The target is PraB, the protein activator of alkane oxidation from Sphingomonas.

Target sequence: MNKFAKTAMLAVVAMGMTAVPAYANNLSSPGAGTTVNASGSISVNIFGLGARTCAVTMTGTVTSATPGVITFTSGTATGTGCTSSGTGSVAYPIVVRATSQTVVTVDTLSIATPLGTCTKNNVAFNWNNSTSTATSGSQSVGICTMSSATLSVSPAVVIAP

Starting binder: DEIVLTKTRVKAFLAFLEDLKKEDGIKVKKEIRKKDGYDYLFVHVLNPDGTEVFLAIRIKEDN

Predicted complex (target, then binder):
């Protein structure tokens, strides 16, 4: 490259800086466009009316593998107080991002209840790559408390090192 | 920090309480009365573990 190609080398350096890993927390599997299902349980307490444990299923897609993003678009909740007239109605889409090999983060979790909406942004779950399972202990979700959650994803979702 | 629900949402909440009475054995006392020009639903819940919940809900019209 000649001396004025140092301007082009500045462009190459800029390209090299943009070629440094553009994304962190990629999915090794599955690829973008893959349908995924989550199933498990969530325990929610609303205004001290006792914790309700709901069996949850959700269906979504991998909307990006680089970085890892799954978008859930539908689902059901069953159990006492978990039906459409109770605490099981969540707002879709639910966008889940890989934030490390051991943590996934939900952009906005919004749960409709007869007494109002329980909403929280950037809700973290522990992630286990070996079982493709998200878990949570007790945390607030707006006016609710999510006392526990365990959701397994199929097909297996693996967050890259 | 007043809970305000429409009549439709009050019906949904009362249905939810009935489900809990059937399945979990909660005991519920409720009363509707006017206060300060508004309709209120007052709810007292006794959970099976002995804990209590008291709610005052202002009822507004559906739009």
């Amino acid at each position: 490259m000649n001396k004025f190609a140092k301007t082009a080398m500045l462009a190459v350096v800029a390209m090299g800086m943009t070629a440094v890993p553009a994304y962190a927390n990629n999915l090794s599997s599955p690829g973008a466009g893959t349908t995924v299902n989550a199933s498990g349980s969530i325990s929610v307490n609303i205004f001290g009316l006792g914790a309700r444990t709901c069996a949850v299923t959700m269906t979504g897609t991998v909307t990006s593998a680089t970085p890892g993003v799954i978008t859930f678009t539908s689902g059901t909740a069953t159990g006492t107080g978990c039906t459409s007239s109770g605490t099981g109605s969540v707002a879709y889409p639910i966008v889940v991002r890989a934030t490390s090999q051991t943590v996934v983060t939900v952009d906005t979790l919004s749960i409709a209840t007869p007494l109002g909406t329980c909403t929280k942004n950037n809700v973290a779950f522990n992630w286990n790559n070996s079982t493709s399972t998200a878990t949570s202990g007790s945390q607030s979700v707006g006016i609710c408390t999510m006392s526990s959650a365990t959701l397994s994803v199929s097909p297996a979702v693996v967050i890259a090192p | 920090d007043e809970i305000v629900l429409t009549k439709t949402r009050v019906k949904a909440f009362l249905a939810f309480l009935e489900d809990l009475k059937k399945e979990d054995g909660i005991k519920v006392k409720k009363e509707i009365r006017k206060k300060d020009g508004y309709d209120y639903l007052f709810v007292h819940v006794l959970n099976p573990d002995g804990t209590e919940v008291f709610l005052a809900i202002r009822i507004k019209e559906d739009n």

All structures and outcomes here are computed predictions, not measurements.

## Variant 1: Phe16Tyr

The starting binder is the first template, meaning the best design so far. It has no reliable pose on the target, so the contacts of Phe16, in its helix, are unknown. Which tag fits the prediction for Phe16Tyr: better, worse or tie?

Tie. Adding a hydroxyl to the ring leaves the binder's placement unresolved, and the template stays.

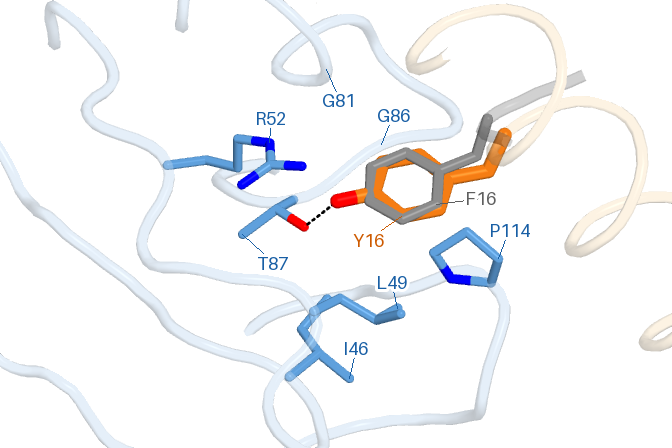
Phe16Tyr, with the old side chain in gray, the new one in orange and target residues, including Ile46, Arg52 and Pro114, in blue. The close-ups each come from a single predicted structure, whose polar contacts are dashed; the description keeps to bonds found in a majority of the models.

## Variant 2: Phe13Ala

Binder Phe13, also in the helix, has no assignable partners. Is Phe13Ala predicted to weaken or strengthen binding?

Neither; it holds about steady, and Phe13 is kept. The pose remains uncertain, so this says little about the ring's worth in a formed interface.

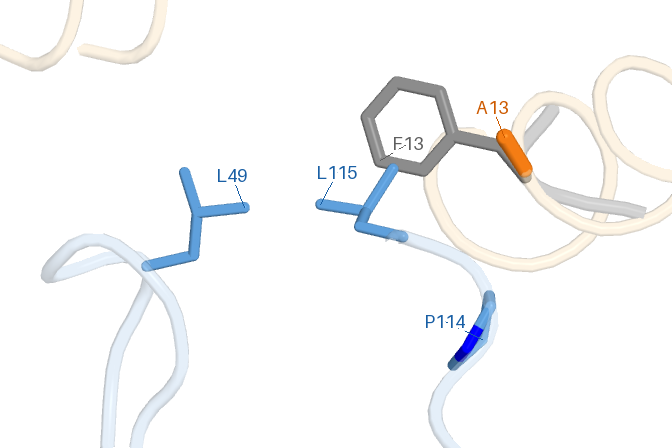
Phe13Ala with target Leu49, Pro114 and Leu115.

## Variant 3: Leu20Glu

Leu20 is another binder helix residue with undefined contacts. In predicted binding, is Leu20Glu an improvement or a regression over the template?

A regression, so the swap is dropped. A charge may suit this spot less than a hydrophobic side chain, but there is no dependable pose to show why.

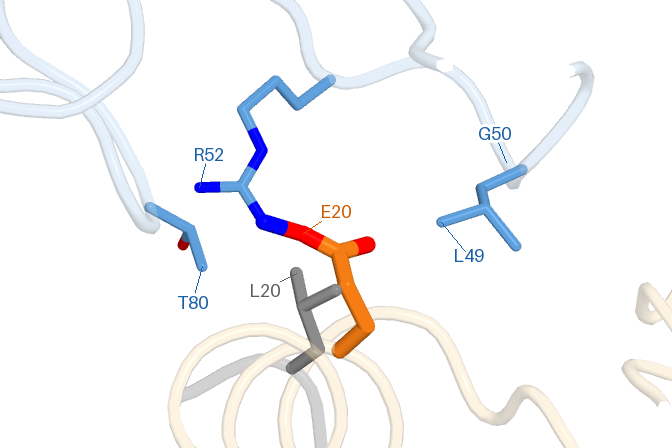
Leu20Glu with target Leu49, Gly50, Arg52 and Thr80.

## Variant 4: Ala12His + Leu17Arg

Neither Ala12 nor Leu17, both in the binder's helix, has known target contacts. Does Ala12His + Leu17Arg come out better, worse or tied in the prediction?

Worse, and neither swap is kept. The binder still lacks a settled position, so contacts cannot explain the loss, and neither swap can be singled out.

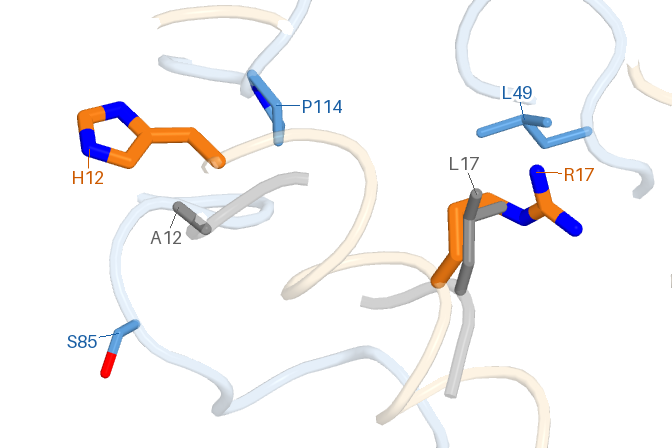
Ala12His + Leu17Arg with target Leu49, Ser85 and Pro114.

## Variant 5: Ile3Leu + Asn47Thr

Ile3 lies in the binder's first strand and Asn47 in its third, both with undetermined partners. Does Ile3Leu + Asn47Thr weaken or strengthen modelled binding?

Neither; it is about level. These modest changes of shape yield no trustworthy pose, and the template is unchanged.

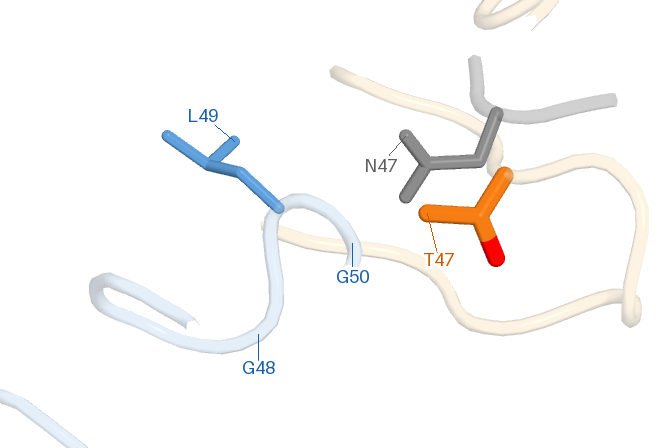
Asn47Thr with target Gly48, Leu49 and Gly50.

## Variant 6: Asp19Leu

Asp19 puts a negative charge on the binder's helix, with no established contacts. Is Asp19Leu a predicted improvement or a regression?

A large improvement, and this variant becomes the template. The binder now takes a well-defined pose, with Leu19 against Thr80 and Gly81 in a target loop. Leucine can probably cover this surface without the cost of stripping water from a carboxylate.

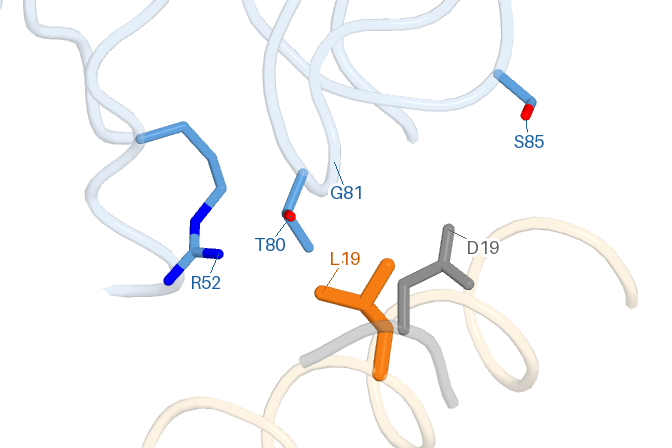
Asp19Leu with target Arg52, Thr80, Gly81 and Ser85.

## Variant 7: Asp24Glu

Asp24, in the binder's helix, forms a salt bridge with target Arg52. Would you tag the prediction for Asp24Glu as better, worse or a tie?

Worse, by a wide margin, so the template stays. The binder can no longer be placed reliably. Since the charge is unchanged, the likely problem is the extra methylene, which may push the polar group beyond where it fits.

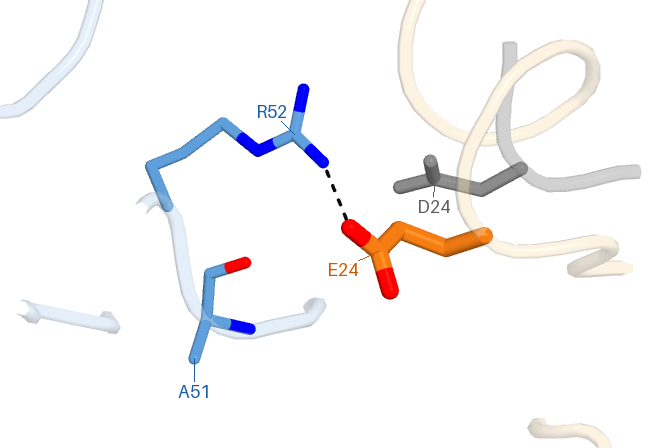
Asp24Glu with target Ala51 and Arg52.

## Variant 8: Leu5Ile

Leu5, in the binder's first strand, rests against target Leu115. Does Leu5Ile weaken or strengthen predicted binding?

Neither; it is steady, and Leu5 remains. Isoleucine also meets target Leu115, suggesting that this hydrophobic contact tolerates different branching.

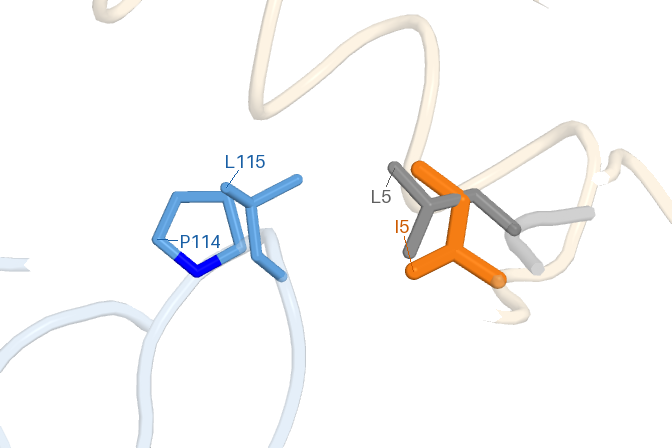
Leu5Ile with target Pro114 and Leu115.

## Variant 9: Arg9Met + Leu20Gln

In the binder's helix, Arg9 only grazes the target from Thr113 to Gly116, while Leu20 lies against target Leu49 and Gly50. For computed binding, is Arg9Met + Leu20Gln an improvement or a regression?

A large regression, and both swaps are discarded. The pose becomes uncertain. Losing the hydrophobic Leu20 is a plausible cause, consistent with Leu20Glu, but Arg9Met may also contribute.

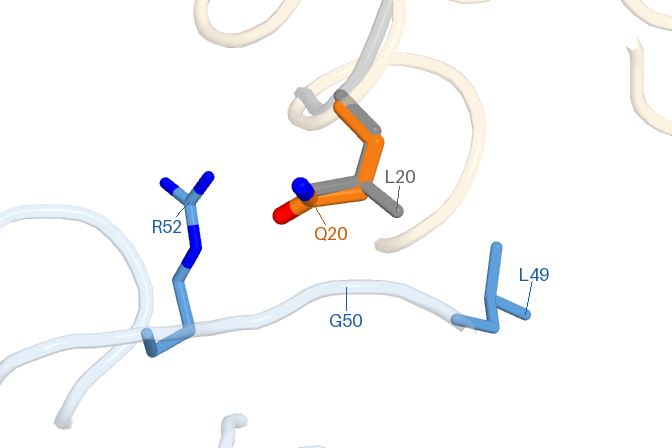
Leu20Gln, laid onto the template's pose, with target Leu49, Gly50 and Arg52.

## Variant 10: Ile3Phe + Asn47His

On the binder's strands, Ile3 contacts target Phe47, and Asn47 just brushes target Gly48. Is Ile3Phe + Asn47His predicted to be better, worse or a tie?

Better, and both swaps enter the template. Binder Phe3 reaches target Phe47, Leu115 and Ile143. Binder His47 hydrogen-bonds to the target's Gly48 backbone and leans on its Leu49. Elsewhere, binder Asp1, Phe16 and Leu20 gain contacts with target Phe47, Ile46 and Arg52, respectively. Fuller hydrophobic packing and the new hydrogen bond could each help, but their effects cannot be separated.

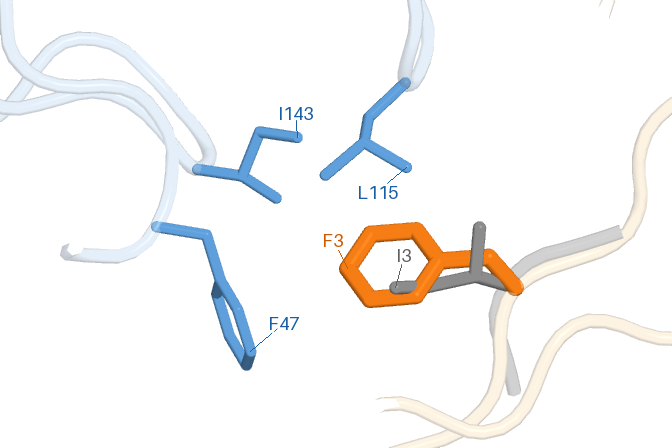
Ile3Phe with target Phe47, Leu115 and Ile143.

## Variant 11: Asp24Asn

Binder Asp24 still makes its salt bridge from the helix to target Arg52. Is Asp24Asn expected to weaken or strengthen binding?

It strengthens predicted binding and is carried forward. Asn24 hydrogen-bonds to target Arg52 and to the backbone of target Ala51. Binder Leu19 and Glu23 now also pack against that arginine, and binder Leu20 against target Gly50. Asparagine keeps aspartate's length while adding a hydrogen-bond donor. Together with Asp24Glu, this suggests that reach and hydrogen bonding matter more here than charge.

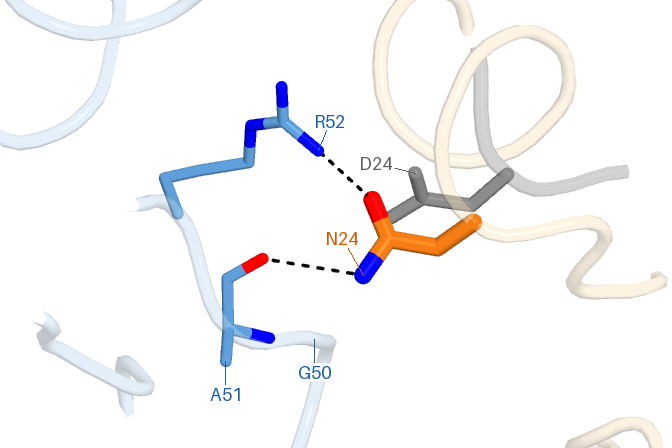
Asp24Asn with target Gly50, Ala51 and Arg52.

## Variant 12: His47Trp

His47, in the binder's third strand, hydrogen-bonds to the target's Gly48 backbone and touches its Leu49. In modelled binding, is His47Trp an improvement or a regression?

A large regression, so His47 stays. Tryptophan instead hydrogen-bonds to the target's Leu49 backbone and lies against its Arg52 and Gly81, and the pose shifts. Binder Phe13 gains target Phe47 but loses Pro114, binder Phe16 gains target Leu49 and Leu115, and binder Phe3 and Leu5 both lose target Leu115. The bulkier ring seems to force an arrangement whose new contacts do not repay those lost.

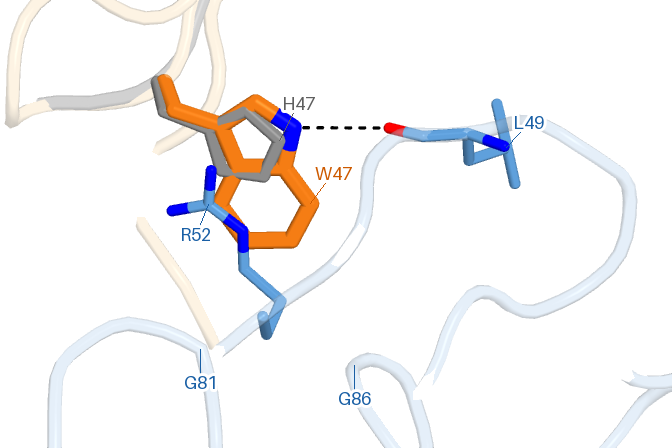
His47Trp, with the template laid onto the variant's pose, and target Leu49, Arg52, Gly81 and Gly86.

## Variant 13: Glu23Gln

Glu23, in the binder's helix, sits against target Arg52 and Thr80 and forms a salt bridge with the arginine. Which tag suits the prediction for Glu23Gln: better, worse or tie?

Much worse, and Glu23 is retained. Gln23 keeps only target Thr80. Binder Leu19 loses target Gly81 and binder Leu20 loses target Arg52, although binder Arg9 gains target Pro114. Glutamine is nearly the same size as glutamate, so the charge probably matters here, helping to hold the helix against the arginine.

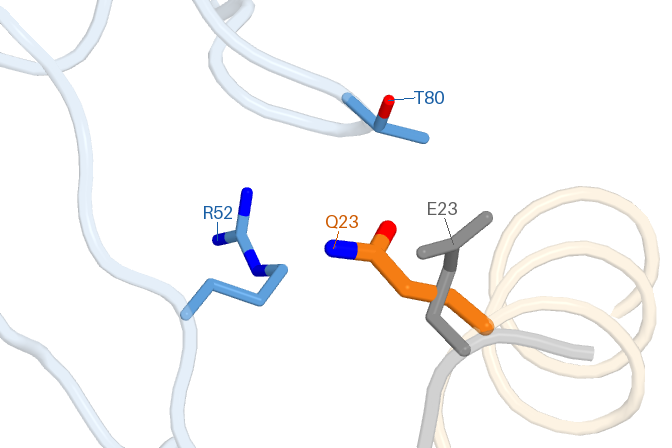
Glu23Gln with target Arg52 and Thr80.

## Variant 14: Leu55Tyr

Leu55, in the binder's fourth strand, meets target Leu115. Does Leu55Tyr weaken or strengthen computed binding?

It weakens it greatly in the prediction, and the template stands. No dependable pose remains. A longer, rigid side chain with a polar tip may not fit the hydrophobic space that leucine occupies.

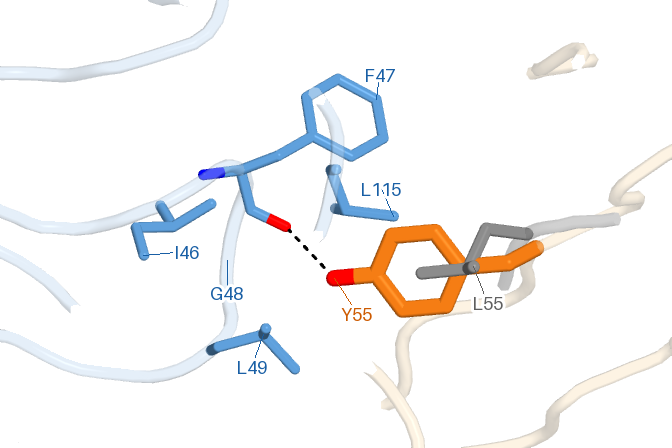
Leu55Tyr with target Ile46, Phe47, Gly48, Leu49 and Leu115.

## Variant 15: Val53Phe

Val53, also in the binder's fourth strand, nestles against the target loop at Phe47, Gly48 and Leu49. Is Val53Phe an improvement or a regression in predicted binding?

A large regression, so Val53 is kept. Phenylalanine contacts only target Gly48, losing the hydrophobic residues on either side. Compact valine probably lets this loop come close in a way the ring cannot.

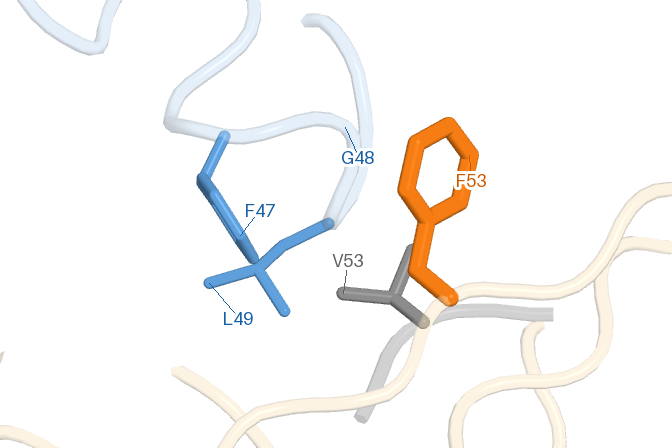
Val53Phe with target Phe47, Gly48 and Leu49.

## Variant 16: Leu19Glu + His47Val

From the helix, binder Leu19 touches target Arg52, Thr80 and Gly81. From the third strand, binder His47 hydrogen-bonds to the target's Gly48 backbone and contacts its Leu49. Is the prediction for Leu19Glu + His47Val better, worse or a tie?

Far worse, and neither swap is adopted. Glu19 only skims target Arg52 and Gly81, while Val47 keeps target Leu49 but lacks the hydrogen bond. Binder Phe13, Leu20 and Glu23 lose their packing with target Leu49, Gly50 and Arg52, respectively. A penalty for an acid at position 19 would agree with Asp19Leu, though either swap could be responsible.

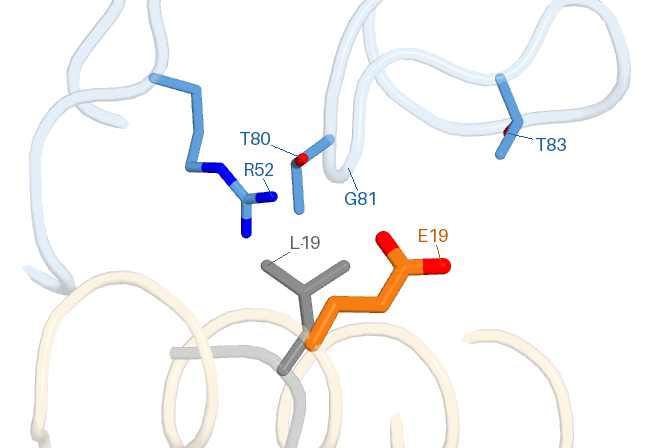
Leu19Glu with target Arg52, Thr80, Gly81 and Thr83.

## What the predictions favor

The best design overall is variant 11, which carries Ile3Phe + Asp19Leu + Asp24Asn + Asn47His. Its interface is modelled with confidence, and it is predicted to bind far better than the starting binder.

Final binder: DEFVLTKTRVKAFLAFLELLKKENGIKVKKEIRKKDGYDYLFVHVLHPDGTEVFLAIRIKEDN

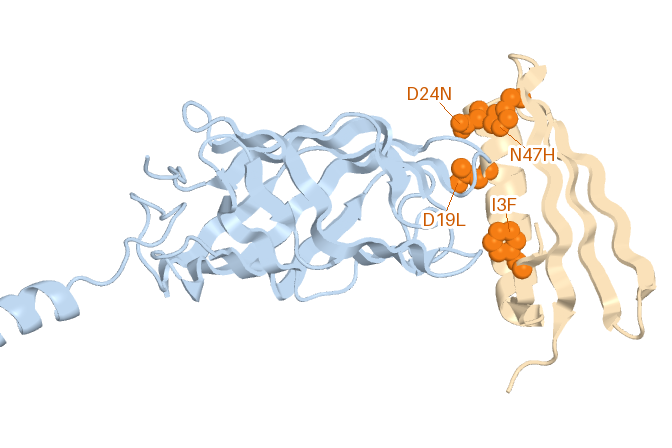
The whole final complex, with the target in pale blue, the binder in pale orange and the side chains that differ from the start as orange spheres.

Around target Arg52, Thr80 and Gly81, the predictions favor a helix that combines hydrophobic packing with well-placed polar groups. That means leucine at binder positions 19 and 20, negatively charged glutamate at 23, and a short, neutral amide at 24 that can also engage the target backbone.

Against target Phe47, Leu49, Leu115 and Ile143, they favor hydrophobic strand residues sized to their sites: leucine or isoleucine at binder position 5, valine at 53 and leucine at 55. Binder Phe3 and His47, supported only as a pair, add aromatic packing and a hydrogen bond to the target's Gly48 backbone. Binder Asp1, Phe13, Phe16 and Val45 also line the interface, but none is varied in a well-placed template, so their requirements remain open.

The predictions argue against an acid at binder position 19, a neutral amide at 23, a longer acid at 24 and, less certainly, polar residues at 20. They also warn against adding bulk where the fit appears snug, as with tryptophan at 47, phenylalanine at 53 or tyrosine at 55.